# An antibody Fv against a DUF397 protein

The starting design was an antibody Fv modelled with both its heavy chain (HC) and light chain (LC) against a DUF397 domain-containing protein from Actinomycetes.

Target: MRSVAKFCGQCNCGCPELFVDETAPVERQVVITDDFGQRVEMSLDQFGSIVEAAKSGSLDSLALVH

Starting Fv: VH: QVQLKESGPGLVAPSQSLSITCTVSGFSLTRSAIHWVRQPPGKGLEWLGVIAHGRPIRYNSALMSRLSINRDNSKSQVFLKLNSLQTDDTAIYYCARYVDTQDESRFYWGQGTLVTVSA VL: DIQMTQSPASLSASVGETVTITCRASENIFDKLAWYQHKQGKSPQLLVYNADNLAEGVPSRFSGSGSGTQFSLKINSLQPEDFGSYYCQHQFIVPFTFGGGTKLEIK

Predicted structure:
Amino acid sequence: MRSVAKFCGQCNCGCPELFVDETAPVERQVVITDDFGQRVEMSLDQFGSIVEAAKSGSLDSLALVH
Amino acid sequence: QVQLKESGPGLVAPSQSLSITCTVSGFSLTRSAIHWVRQPPGKGLEWLGVIAHGRPIRYNSALMSRLSINRDNSKSQVFLKLNSLQTDDTAIYYCARYVDTQDESRFYWGQGTLVTVSA
Amino acid sequence: DIQMTQSPASLSASVGETVTITCRASENIFDKLAWYQHKQGKSPQLLVYNADNLAEGVPSRFSGSGSGTQFSLKINSLQPEDFGSYYCQHQFIVPFTFGGGTKLEIK
């Protein structure tokens, strides 16, 4: 059981981490932590919505550097 | 270089308050998490709390009624206050910076400061 | 809060022996576990981070293993400088609690 990804952005600082535990209750199978020890929990299905939004390009303007 | 240094009162009487200052250099408090840890004589390490930019301060639940953490970014200082002291609050107190980047995931520790609570 | 149960509380061993210290977490902490060596009068010294990554400058006779809720620190070929206390700490969600510690005495 390891973190799946760190999201450090360009600053490489205070990186949120993504964890997946498929043995956990459905509503807590995906966890994103901040580097201060707080967390957001969701289902794999809910996380899949984030993945599909990224793949569709609907989030692309949020990734642009201003 | 990242550095943290604790400065405390040394000796404090029971029922009074303990104040410790953590002075930092080599990094910005506005982008950092500072944790507090103590070790009573002959006992283990005990996590006390954390202060970080843009986040609620978190405390050890057993101590949260007596404990407060504050910071002054312009002075590069973090403060620990523990009220209603008892003799079992005697400990070495540490401040530490938690760093979690792609390159490292660790604490950088201060030297510690001994506080003795004695009548 | 996540509880860390560390065993044994104390351990005596001879130079050259191999010892193992264990920590159990009360809930899944994935690989977010650190091991420290803590000698009297000094700040804790990092040995292992993220369960099995050896910290810079730490001798290769130290190794960490485990994930989820079960973790171990192994010290091969004990040296006289290895005596002292050892602690695990989880770094998953605050509070970042410590194990109760292991005092290692060299005969």

Numbering is sequential along each chain, and antibody residues carry the prefix HC or LC. All structures and changes in binding were predicted by computer, and none was measured.

The heavy chain lay mainly over the target's loops. HC Ala33, Ala52 and Arg55 surrounded target Phe36, while CDR-H3 reached target Lys6, Cys8, Asn12 and Cys15. The light chain covered the strands and amino terminus, with LC Phe30, Lys32 and Phe92 gathered around target Phe19. Each mutant was made from the best design so far, called the parent.

## The CDR-H2 and CDR-H3 loops

HC Pro56→Gly replaced a CDR-H2 residue that only grazed target Gln38. The predicted effect on binding was neutral, and the parent was retained. Glycine made no lasting contact. The heavy chain gained contacts with target Cys13 and Phe36 but lost hydrogen bonds to target Asn12 and Cys15, shifts that may have offset each other.

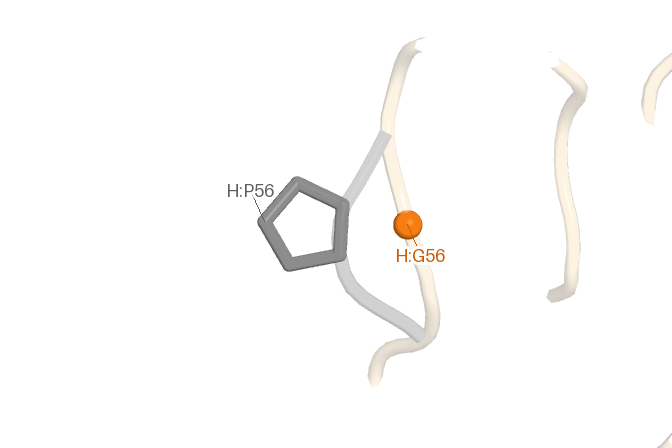
HC Pro56→Gly, with the old binder laid onto the new pose, the old residue gray and the new orange; target residues, blue in other close-ups, were too distant to draw. Each close-up shows one of several predicted models, with close polar atoms joined by dashes; the text goes by what most predictions agree on, which may be fewer bonds.

HC Asp100→Gly removed a CDR-H3 carboxylate that formed a salt bridge with target Lys6 and lay near target Glu17. The residue's backbone also hydrogen-bonded to that of target Cys15. Once the change was made, the modelled interaction was severely undermined. The Fv could no longer be placed reliably, perhaps because glycine both removed the charge pair and loosened the loop.

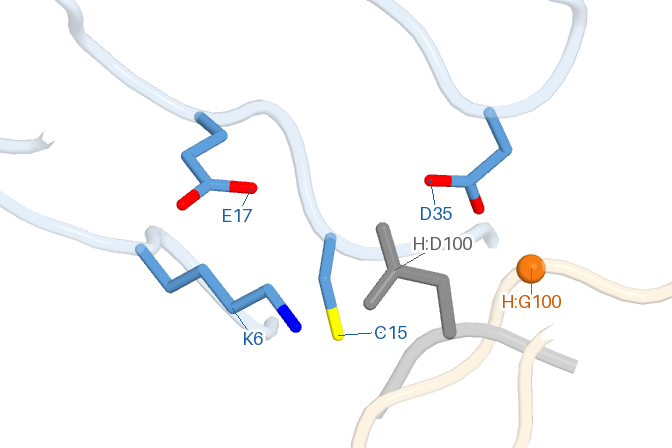
HC Asp100→Gly with target Lys6, Cys15, Glu17 and Asp35.

HC Asp103→Thr altered a residue of the same loop that brushed target Asn12. This mutant brought neither predicted gain nor loss and was set aside. Threonine found no regular partner, suggesting that this position contributed little directly.

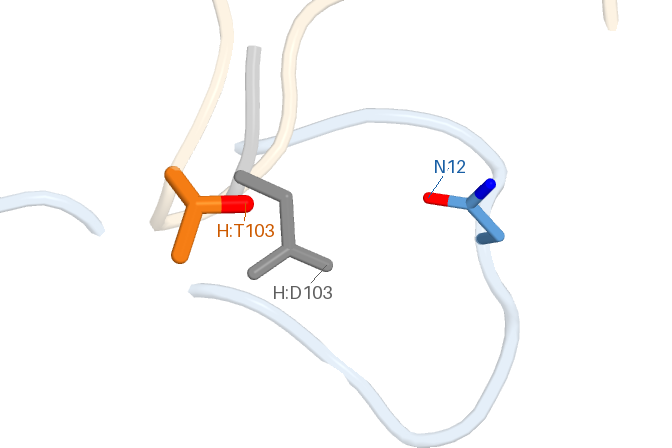
HC Asp103→Thr with target Asn12.

HC Thr101→Phe enlarged a residue that rested against target Asn12 and hydrogen-bonded through its backbone to target Lys6. The effect on computed binding was strongly negative. No trustworthy arrangement emerged, but the ring may have been too bulky for the space beside the target's cysteine-rich loop.

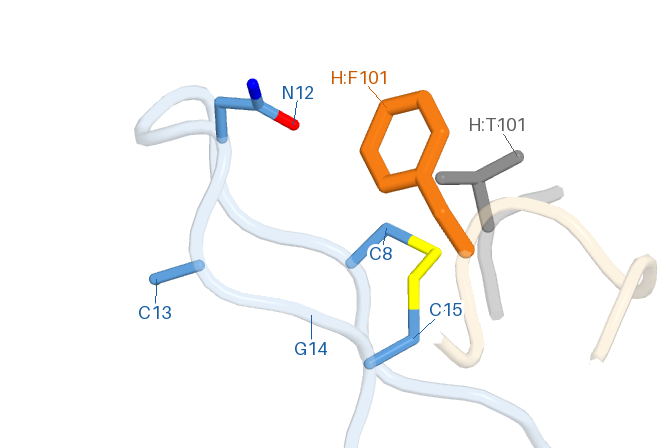
HC Thr101→Phe with target Cys8, Asn12, Cys13, Gly14 and Cys15.

HC Ala52→Pro changed a CDR-H2 residue lying against target Phe36. With proline in place, the predicted interaction was preserved, and the parent stayed. Proline met the same ring, so either compact nonpolar residue apparently served, although hydrogen bonds to target Met1 and Cys15 disappeared elsewhere.

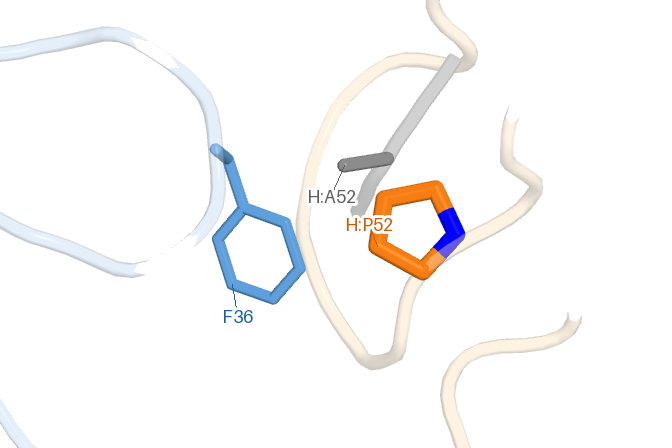
HC Ala52→Pro with target Phe36.

## Around target Arg39, Lys6 and Cys13

LC Glu27→Trp replaced a CDR-L1 acid in marginal contact with target Arg39. The mutant was predicted to bind worse and was dropped. Its placement was too uncertain to assign contacts, but a large neutral ring plausibly suited the neighbouring arginine less than a carboxylate did.

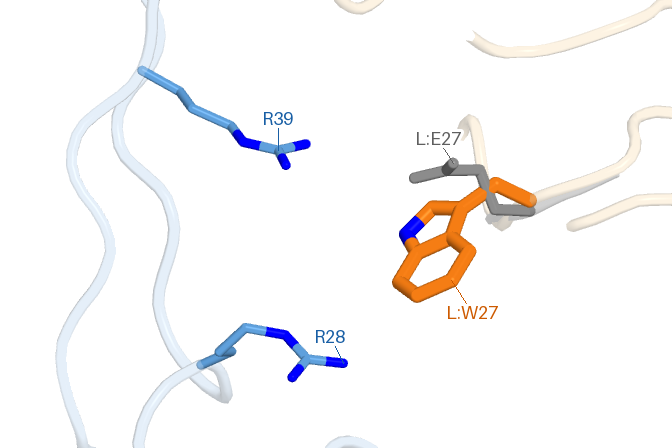
LC Glu27→Trp, laid onto the earlier design's pose, with target Arg28 and Arg39.

HC Ser105→Asp put a charge at a CDR-H3 position that had scarcely reached target Lys6. The predicted effect was positive, and this mutant became the parent. Aspartate formed a salt bridge with that lysine, although it also approached the like charge of target Glu17. Meanwhile HC Asp100 settled against target Cys15, exchanging its proximity to target Glu17 for proximity to Asp35. Either the bridge or this adjustment could have helped in this parent.

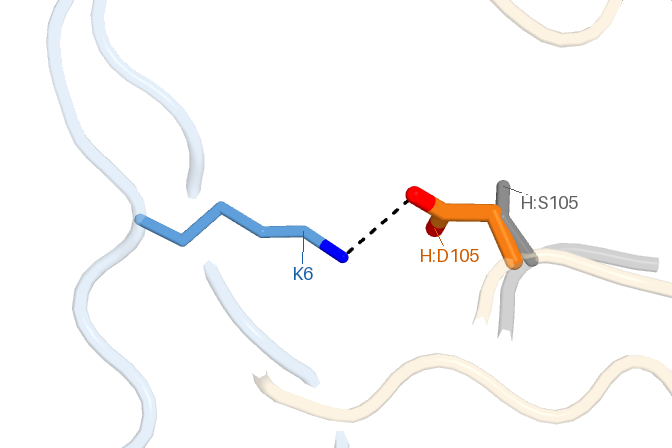
HC Ser105→Asp with target Lys6.

HC Arg31→Lys exchanged basic residues in CDR-H1, where arginine lightly touched target Cys11 and Cys13. After the exchange, the modelled interaction was weaker, so arginine stayed. Lysine kept only a glancing contact with target Cys13. Positive charge alone seemed insufficient, but such faint contacts did not explain the loss.

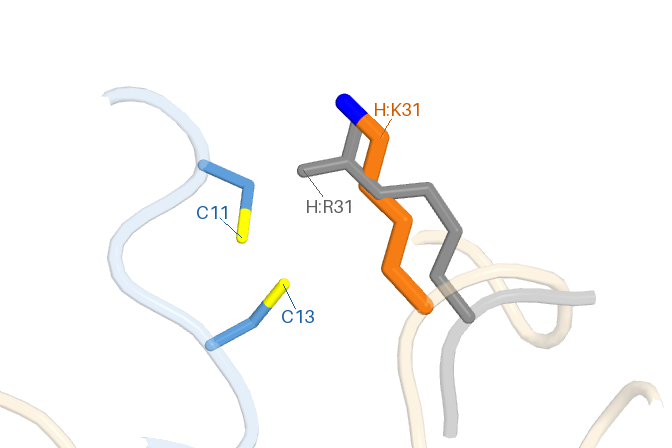
HC Arg31→Lys with target Cys11 and Cys13.

## The CDR-L1 and CDR-H1 loops

LC Phe30→Trp enlarged an aromatic side chain seated on target Met1, Phe19 and Asp21. This mutant was a predicted better binder and became the parent. Tryptophan kept those contacts, extended to target Val20 and hydrogen-bonded to its backbone. LC Ser67 also came to rest against target Met1. The broader indole, with an NH donor that phenylalanine lacks, probably outweighed the loss of CDR-H3 hydrogen bonds to target Asn12 and Gly14.

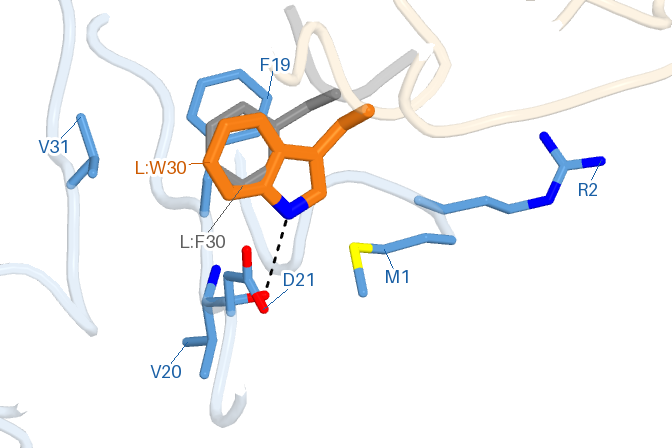
LC Phe30→Trp with target Met1, Arg2, Phe19, Val20, Asp21 and Val31.

LC Glu27→Gln neutralised a side chain that by now formed a salt bridge with target Arg39. The effect on predicted binding was negative, and glutamate was retained. Glutamine only skimmed the arginine. Because the amide and acid are similar in size, the result pointed to charge, consistent with the earlier tryptophan mutant at this position.

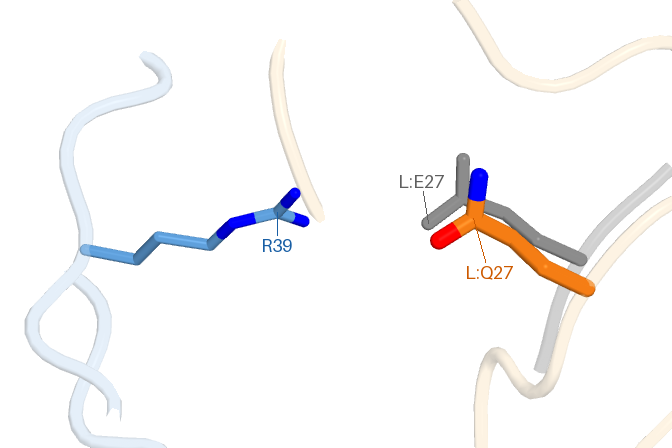
LC Glu27→Gln with target Arg39.

HC Ser32→Asn lengthened a CDR-H1 residue that had no persistent contact with the target. Once it was made, the computed interaction was strengthened, and the change was carried forward. Asparagine just reached target Asn12. Its longer polar side chain may have helped, though so slight a contact left the gain largely unexplained.

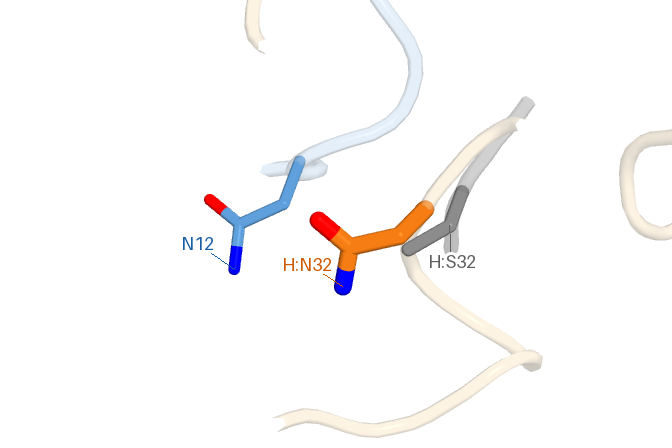
HC Ser32→Asn with target Asn12.

## CDR-L3 and the charge pairs

LC Phe96→Trp enlarged a CDR-L3 residue that had initially lain against target Gly37 but had no steady partner in this parent. The mutant showed no predicted gain or loss and was not adopted. Tryptophan grazed target Asp35, while the heavy chain gained hydrogen bonds to target Asn12 and packing against target Phe36. Added contacts evidently did not guarantee a better prediction.

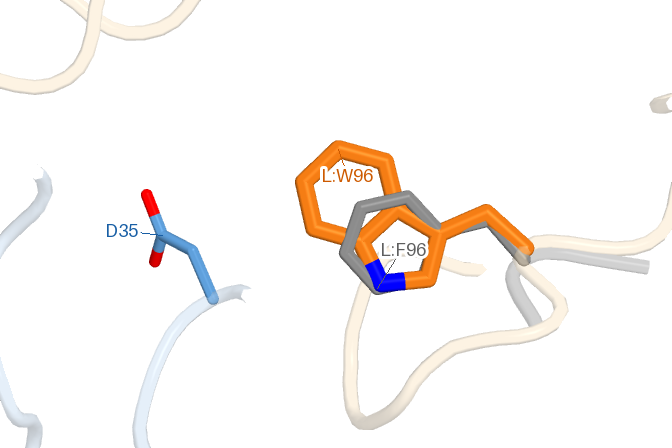
LC Phe96→Trp with target Asp35.

HC Asp105→Ser restored the original residue, removing the acid that paired with target Lys6 near target Glu17. The predicted effect was neutral, and the parent kept aspartate. Serine again barely reached the lysine. The bridge thus seemed dispensable here, possibly because LC Trp30 and HC Asn32 now supported the interface, or because nearby repulsion offset part of its value.

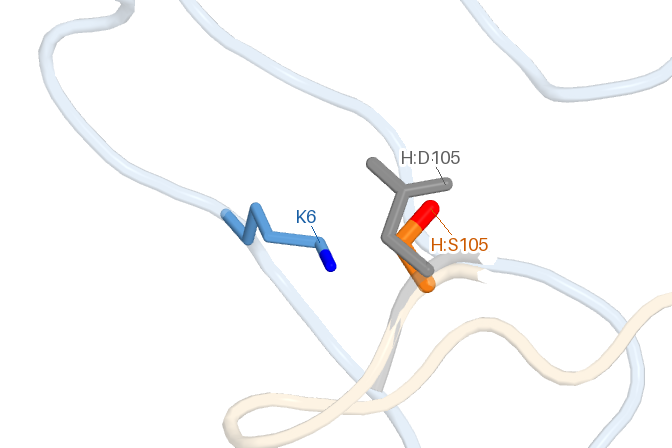
HC Asp105→Ser with target Lys6.

LC Glu27→Gln was repeated in the parent carrying HC Asn32, where glutamate still paired with target Arg39. With the change made, the modelled interaction was greatly weakened, and the mutant was discarded. Glutamine again gave only a marginal contact in place of the salt bridge, reinforcing the inference that charge mattered. The contacts did not show why the penalty was larger this time.

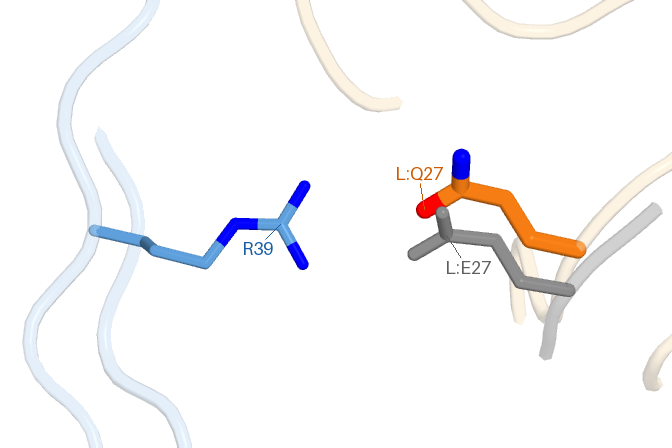
LC Glu27→Gln in the HC Asn32 parent, with target Arg39.

LC Phe92→Met substituted a flexible chain for a CDR-L3 ring that lay against target Phe19 and Thr33. This mutant was expected to bind worse and was dropped. Methionine still met target Phe19 but not Thr33, and neighbouring LC Ile93 lost its packing against target Arg39. The rigid ring probably spanned the strands better and helped position its neighbour.

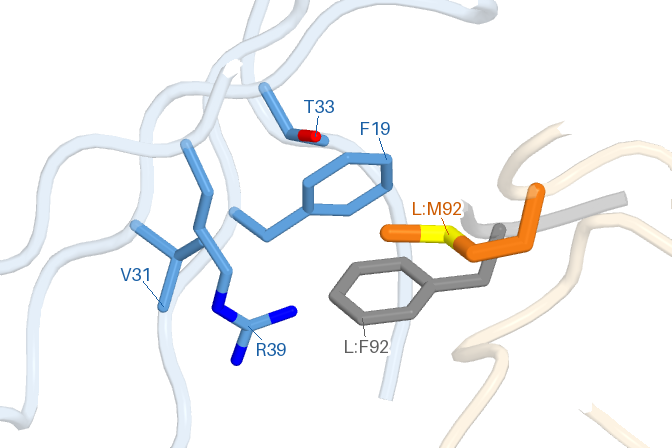
LC Phe92→Met with target Phe19, Val31, Thr33 and Arg39.

## The interface as a whole

The best design combined HC Ser105→Asp, LC Phe30→Trp and HC Ser32→Asn. Its predicted binding was far better than that of the starting Fv, although confidence in the modelled interface was moderate.

Final Fv: VH: QVQLKESGPGLVAPSQSLSITCTVSGFSLTRNAIHWVRQPPGKGLEWLGVIAHGRPIRYNSALMSRLSINRDNSKSQVFLKLNSLQTDDTAIYYCARYVDTQDEDRFYWGQGTLVTVSA VL: DIQMTQSPASLSASVGETVTITCRASENIWDKLAWYQHKQGKSPQLLVYNADNLAEGVPSRFSGSGSGTQFSLKINSLQPEDFGSYYCQHQFIVPFTFGGGTKLEIK

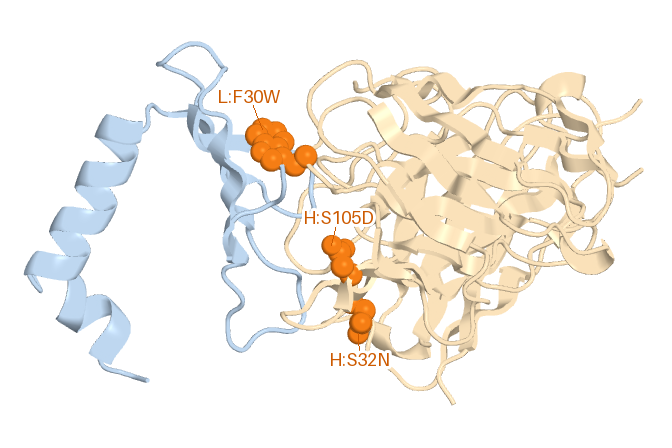
The final complex, with the target pale blue, the Fv pale orange and the side chains that differ from the start as orange spheres.

On the target's strands, the predictions favoured broad aromatic side chains around Phe19: tryptophan at LC 30, which also hydrogen-bonded to the backbone of target Val20, and phenylalanine rather than methionine at LC 92. They favoured acids facing the target's basic residues, notably LC Glu27 opposite Arg39 and HC Asp100 opposite Lys6. An additional acid at HC 105 helped in one background but was dispensable in a later one.

Beside the cysteine-rich loop, the models preferred arginine at HC 31, asparagine at HC 32 and the compact threonine at HC 101, while either alanine or proline at HC 52 suited target Phe36. The changes to avoid, according to these predictions, were removing the charge at LC 27, putting glycine at HC 100 or a bulky ring at HC 101, and assuming that a similar side chain could stand in for HC Arg31 or LC Phe92.